# Side-chain recognition between a minibinder and a four helix bundle

The target is a bacterial four helix bundle protein.

Target sequence: MYKTFNQMPIWKQAMNISMKVFKLSDKLPRKEDYGLTSQVRRSANSIGANIAEGFGRKHLKDKKNFYIFARGSVNETIHHLIYGVNIGYFNEDTVDKLIQEIKCLIYEINKVVKTLENWKPKI

Starting binder sequence: DDDDDDDDDDDDHNDALLEAFFEQVMEAAEEDAEDAFKALPKILKAGYKKGLTKKQLHEILQFAAPIFHLDEEDEEEFEEFIKALQ

This is the structural model for those sequences.
């Protein structure tokens, strides 16, 4: 049994992505400090933060919702990465490799959400 | 109902029974994760005695895994426990 959220492989994947986003965005010009740099770092870090919060939630619906929020943060991170490529800040091949890692994380998040939804009561 | 005998006789009884055990997992998890983890073998064994298949017990285990934060070693242990049920 994982005793803390940081033992979970899914959280470790999220943290690894956050670190790669940090390194990628560290090369951005200072005019982006409160723009793309801040936005992509926040969205990437939110992936792991939402997984950690889901770990601490006892109620199934709350736990599921935080994994859904983590998935939302994944999509926002992808948006910022693509935007950074399109405006010429990020190398396309570098971002494509990172997006492949992010897709692996989406797959793992979707498995958790599906498991928590497989039993769906009718009201 | 009557028209659904070959489907509802088996699937609805097993689905309703399976759902009841999913609810036991959820209720156990809401009390204390450590106590709920210790209760999981009892839940699986009780389900088997009441007529759940080993495939359905694996479904309960898959449902419990993200709720109790089961690691790979825990899941292997419970899979062997289910396999050994008589």

All structures here are computer models, and all effects on binding are predicted from them rather than measured.

## 1. F37A/Q62I

F37A/Q62I, in binder helices 2 and 3, leaves predicted affinity about the same. Alanine gives up the packing of Phe37 against target Met1, but binder Leu70 now meets that methionine and may compensate. Position 62 only grazes target Thr115 with either side chain. The starting design remains the incumbent.

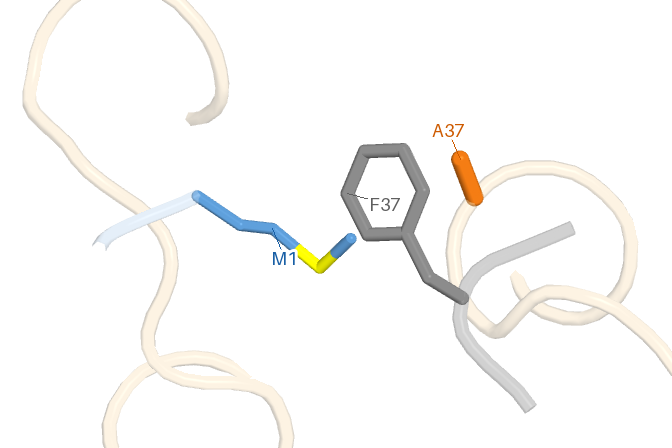
F37A beside target Met1, with the old side chain gray, the new one orange and the target blue. Each close-up shows one of several predicted models, with close polar atoms joined by dashes; the text counts only contacts that most of the models share.

## 2. D2N

D2N, in the binder's acidic N-terminal loop, makes no appreciable difference to predicted affinity. Asp2 has no lasting contact with the target, and the asparagine cannot be placed reliably.

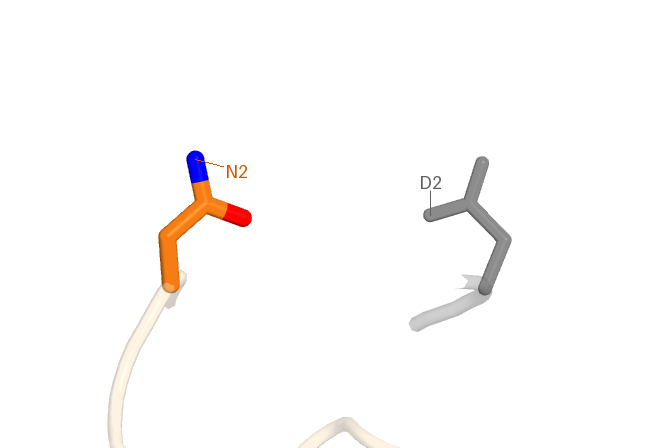
D2N, with the variant laid onto the earlier design's pose and no target residue nearby.

## 3. D74V

In helix 4, D74V is predicted to destabilize the complex. Asp74 rests against target Met1 and hydrogen-bonds to its backbone. A valine side chain cannot make that bond, which may explain the loss, although its modelled position is uncertain.

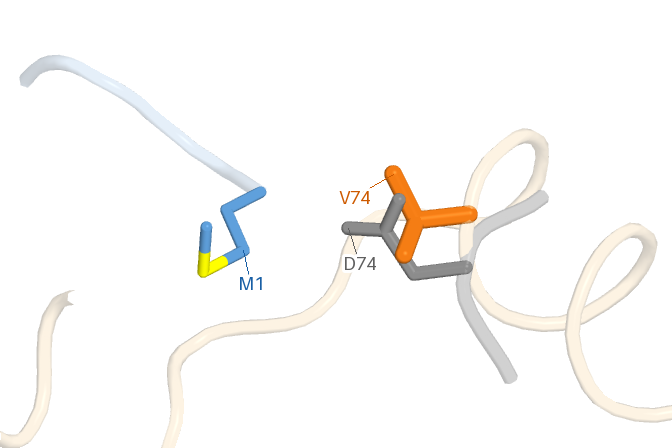
D74V near target Met1.

## 4. P66I

Predicted affinity is much higher with P66I, in helix 3. Proline lies against target Val112 and Thr115; isoleucine keeps both and also reaches Leu116, while neighboring binder Ile67 loses its packing against target Leu60 and Leu116. The larger, branched side chain probably covers this mostly nonpolar helical surface better, and replacing proline may also regularize the binder's helix. The variant becomes the incumbent.

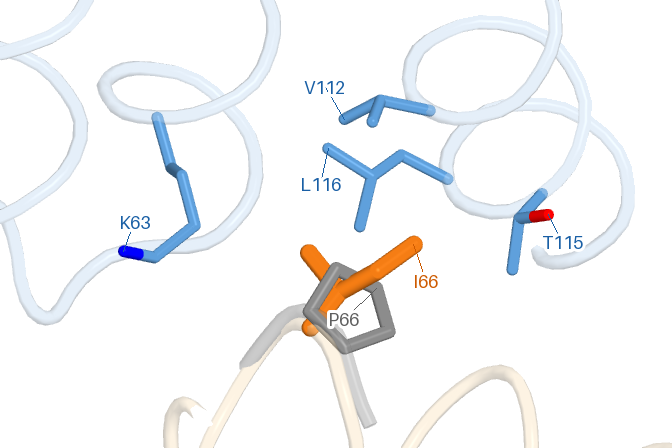
P66I with target Lys63, Val112, Thr115 and Leu116.

## 5. E19Q

E19Q, in helix 1, is predicted to stabilize the complex. In the incumbent, Glu19 merely brushes target Trp119. Glutamine settles against Trp119 and Lys120 and hydrogen-bonds to the target backbone at Asn118 and Lys120. Unlike a carboxylate, its amide can both donate and accept hydrogen bonds, a plausible advantage beside exposed backbone. The substitution is carried forward.

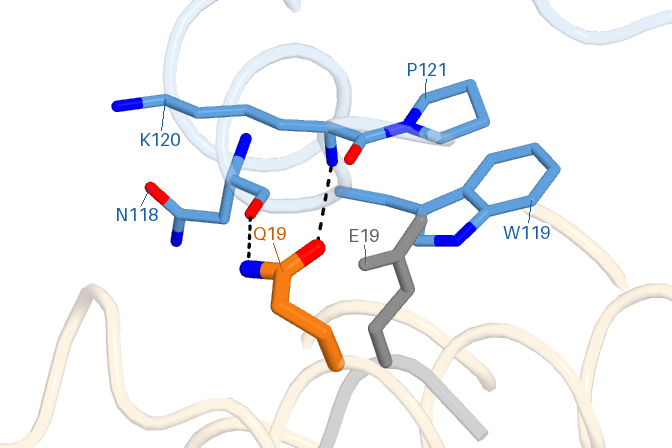
E19Q with target Asn118, Trp119, Lys120 and Pro121.

## 6. F22Y/A29Q

The helix 1 pair F22Y/A29Q gives higher predicted affinity. Tyrosine preserves the packing of Phe22 against target Asn118 and Trp119. Where Ala29 has no stable partner, the longer glutamine reaches target Lys58, lying against it and hydrogen-bonding to its backbone. This new attachment could explain the gain, but neither substitution is tested alone. Both join the incumbent.

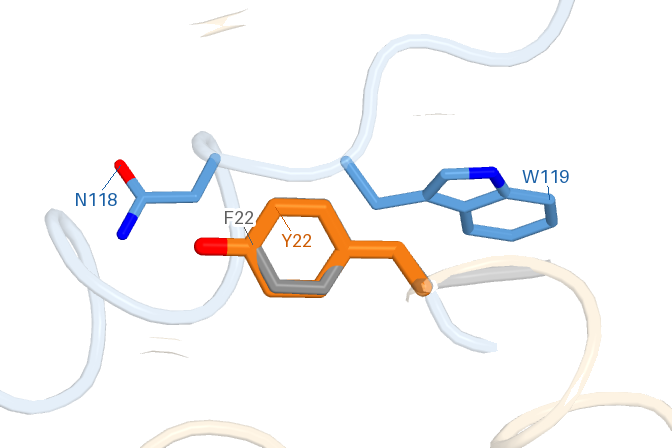
F22Y beside target Asn118 and Trp119.

## 7. E23Q/E80A

With E23Q/E80A, predicted affinity is essentially unchanged. Position 23, in helix 1, leans on target Trp119 as either glutamate or the similarly shaped glutamine. Position 80, in helix 4, makes no persistent target contact in either form. Neither substitution is kept.

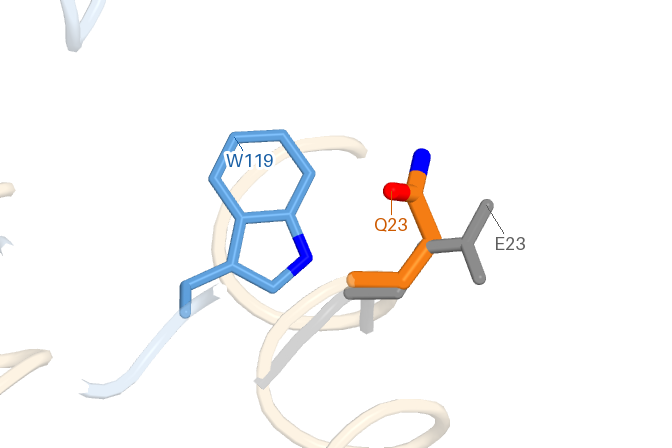
E23Q beside target Trp119.

## 8. Q62D

Q62D, in helix 3, is predicted to be neutral. Aspartate skims target Thr115, as glutamine and isoleucine do. Such marginal contact may be why the position tolerates such different chemistry.

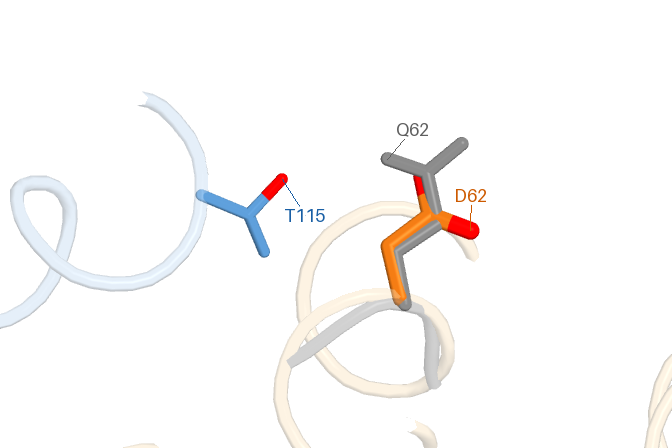
Q62D near target Thr115.

## 9. M26E/I67V

M26E/I67V, in helices 1 and 3, lowers predicted affinity. Glutamate retains the contacts of Met26 with target Leu60 and Trp119, but sets a charge against these hydrophobic side chains. Val67 packs against Leu60, whereas Ile67 only brushes it and target Leu116. Binder Gln19 also loses its packing with Trp119. The charge is a likely cost, though this variant cannot separate the two substitutions.

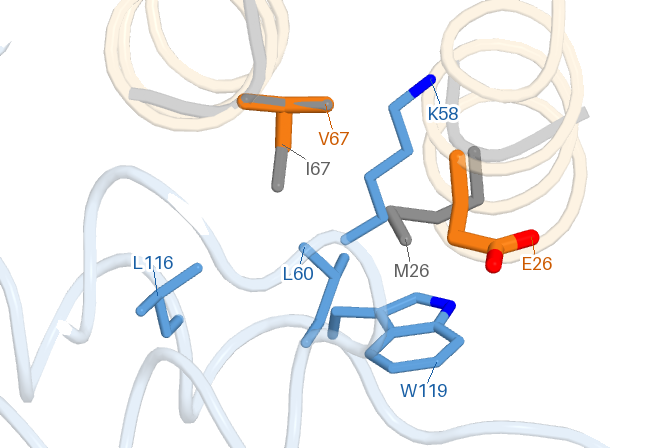
M26E/I67V with target Lys58, Leu60, Leu116 and Trp119.

## 10. M26E

On its own, M26E is predicted to destabilize the complex severely. Glu26 still meets target Leu60 and Trp119, but binder Gln19 and Glu23 no longer pack against the tryptophan, and Gln29 loses its bond to the backbone of target Lys58. A carboxylate is costly to strip of water, and this nonpolar patch probably offers little in return. The milder loss in variant 9 suggests that I67V partly cushions the effect.

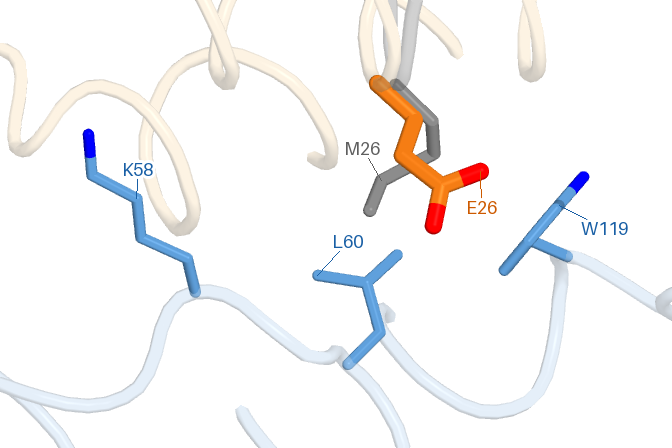
M26E with target Lys58, Leu60 and Trp119.

## 11. F68D

Predicted affinity is far lower for F68D, in helix 3. Both side chains have only glancing contact with target Met1, so direct contacts do not explain the result. Elsewhere, binder Glu23 parts from target Trp119, and Gln29 loses its hydrogen bond to target Lys58. Phe68 may support the binder's own fold in a way that a small, charged residue cannot.

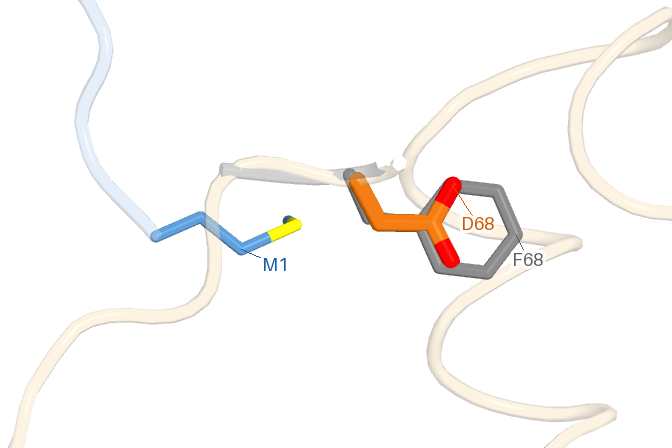
F68D near target Met1.

## 12. E30D

E30D, in helix 1, has little effect on predicted affinity. The side chain shortens but keeps its charge, and neither form engages the target consistently.

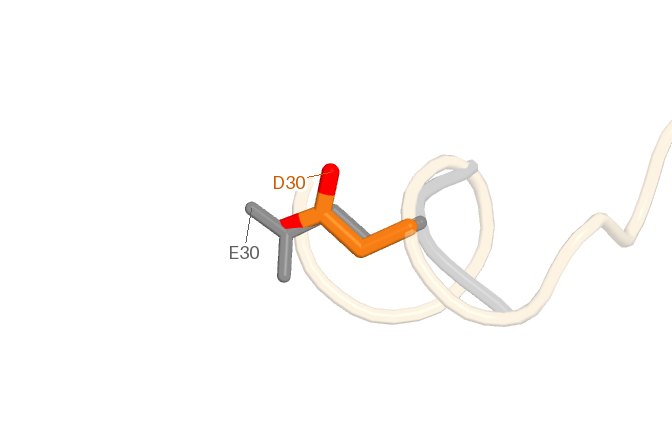
E30D, with no target residue close enough to draw.

## 13. E23Q

Taken alone, E23Q leaves predicted affinity level with the incumbent's. Glutamine touches target Trp119 more lightly here than glutamate does, at no evident cost. As in variant 7, the negative charge appears dispensable, but its removal brings no gain and Glu23 stays.

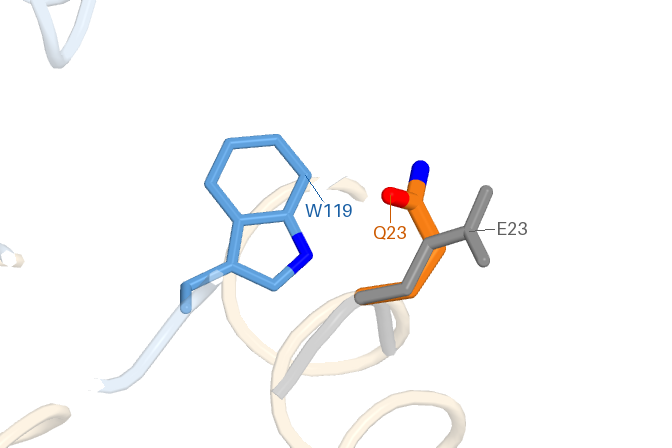
E23Q with target Trp119.

## 14. N14Q

The loop substitution N14Q is predicted neither to stabilize nor to destabilize the complex. Asn14 has no regular partner on the target, and extending the amide by one methylene finds none.

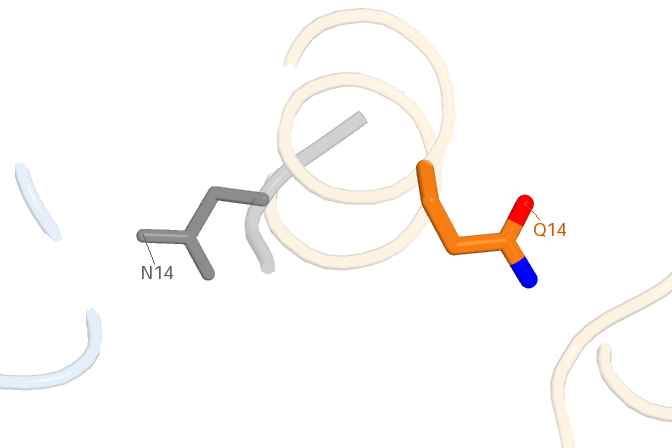
N14Q, with the old binder laid onto the new pose and no target residue nearby.

## 15. E23V

For E23V, predicted affinity is lower. Valine scarcely reaches target Trp119, against which glutamate rests. Further along helix 1, Met26 loses target Leu60 and Gln29 loses its bond to target Lys58. Since glutamine loosens the tryptophan contact without penalty, the cause may instead be the short, β-branched valine, which suits helices less well and could shift its neighbors.

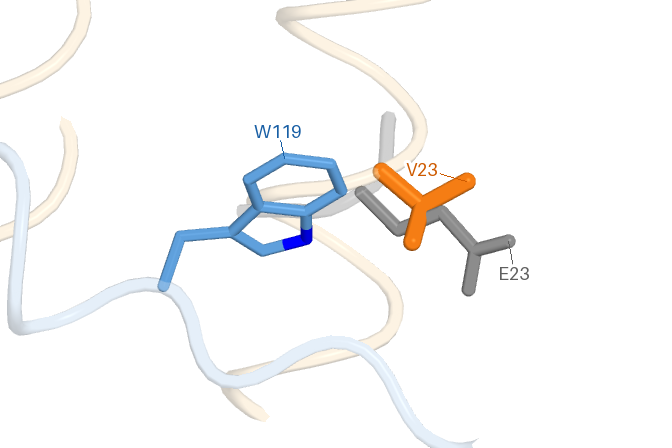
E23V beside target Trp119.

## 16. M26E/F37L

M26E/F37L is predicted to destabilize the complex. Glu26 keeps methionine's contact with target Leu60 but loses Trp119. In helix 2, Leu37 meets target Met1, which Phe37 does not steadily touch in the incumbent. Binder Asp71 also gains packing with Met1, and Ile67 with Leu60. These additions may explain why the loss is smaller than for M26E alone.

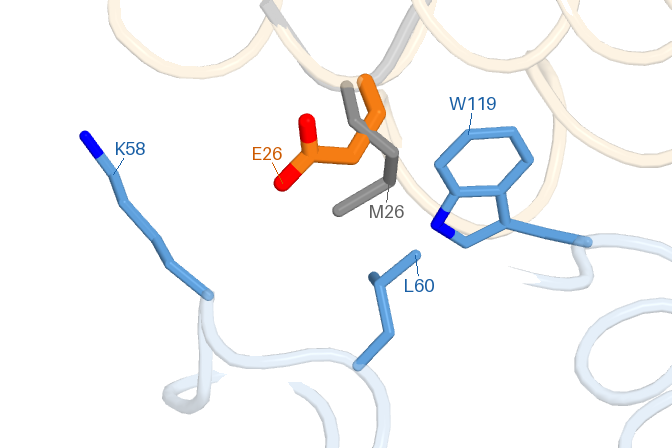
M26E near target Lys58, Leu60 and Trp119.

## 17. N14S/F63L

Predicted affinity falls sharply with N14S/F63L. Loop position 14 remains without a stable target contact. In helix 3, Phe63 spans target Leu60, Thr115, Leu116 and Trp119, whereas leucine retains only Thr115. Binder Ile67 picks up Leu60, apparently without making good the loss. The contacts point to F63L, though the pair alone cannot establish this.

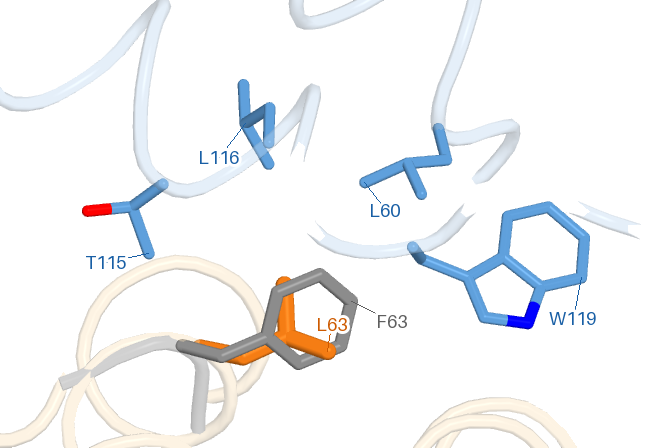
F63L with target Leu60, Thr115, Leu116 and Trp119.

## 18. F63L

F63L by itself is predicted to destabilize the complex greatly, so the loss does not require N14S. Leucine again reaches only target Thr115, and binder Gln29 loses its bond to target Lys58. Hydrophobicity alone seems insufficient here: the broad aromatic ring probably bridges target side chains that leucine is too small to span.

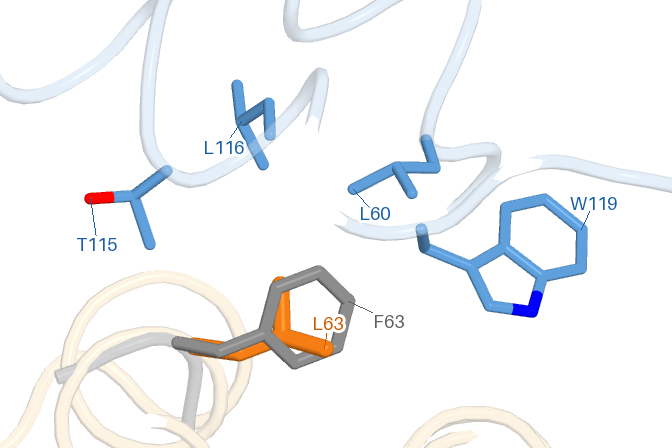
F63L alone, near target Leu60, Thr115, Leu116 and Trp119.

## 19. K42R

K42R, in helix 2, leaves predicted affinity much as it is. Neither basic side chain holds a target contact. The bond from binder Gln29 to target Lys58 disappears here too, which cautions against blaming earlier losses on that bond alone. The incumbent stands.

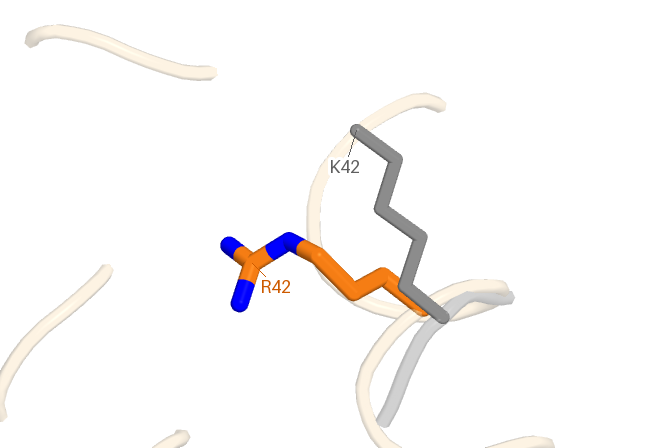
K42R, with no target residue close enough to draw.

## What the predictions favor

The best design is variant 6, which carries E19Q/F22Y/A29Q/P66I. Its predicted affinity is much higher than that of the starting design, and its interface is modelled with confidence.

Final binder sequence: DDDDDDDDDDDDHNDALLQAFYEQVMEAQEEDAEDAFKALPKILKAGYKKGLTKKQLHEILQFAAIIFHLDEEDEEEFEEFIKALQ

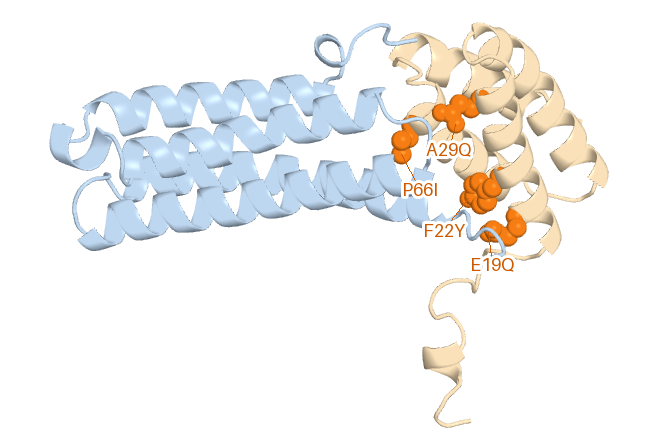
The final complex, with the target pale blue, the binder pale orange and the side chains that differ from the start as orange spheres.

The predictions favor generous hydrophobic coverage of target Leu60, Val112, Thr115, Leu116 and Trp119. The binder supplies it with an aromatic ring at position 63, a branched aliphatic side chain at 66 and an uncharged methionine at 26. Binder Tyr22 and Glu23 add packing around the tryptophan, with glutamine serving about equally well at 23.

Around this patch, the models favor polar groups that meet the target's backbone. Binder Gln19 bonds to target Asn118 and Lys120, and binder Gln29 to target Lys58, although the separate value of that last bond is uncertain. At the target's N-terminus, binder Asp71 and Asp74 bond to Met1, while Leu70 packs against it. Binder His69, never varied, pairs with the backbone of target Tyr2, rests against Tyr2 and Phe55, and hydrogen-bonds to Lys63.

The predictions disfavor a negative charge at binder position 26 or 68, leucine in place of the ring at 63, and valine at 23 or 74. The substitutions tried at peripheral positions 2, 14, 30, 42, 62 and 80 offer no predicted gain.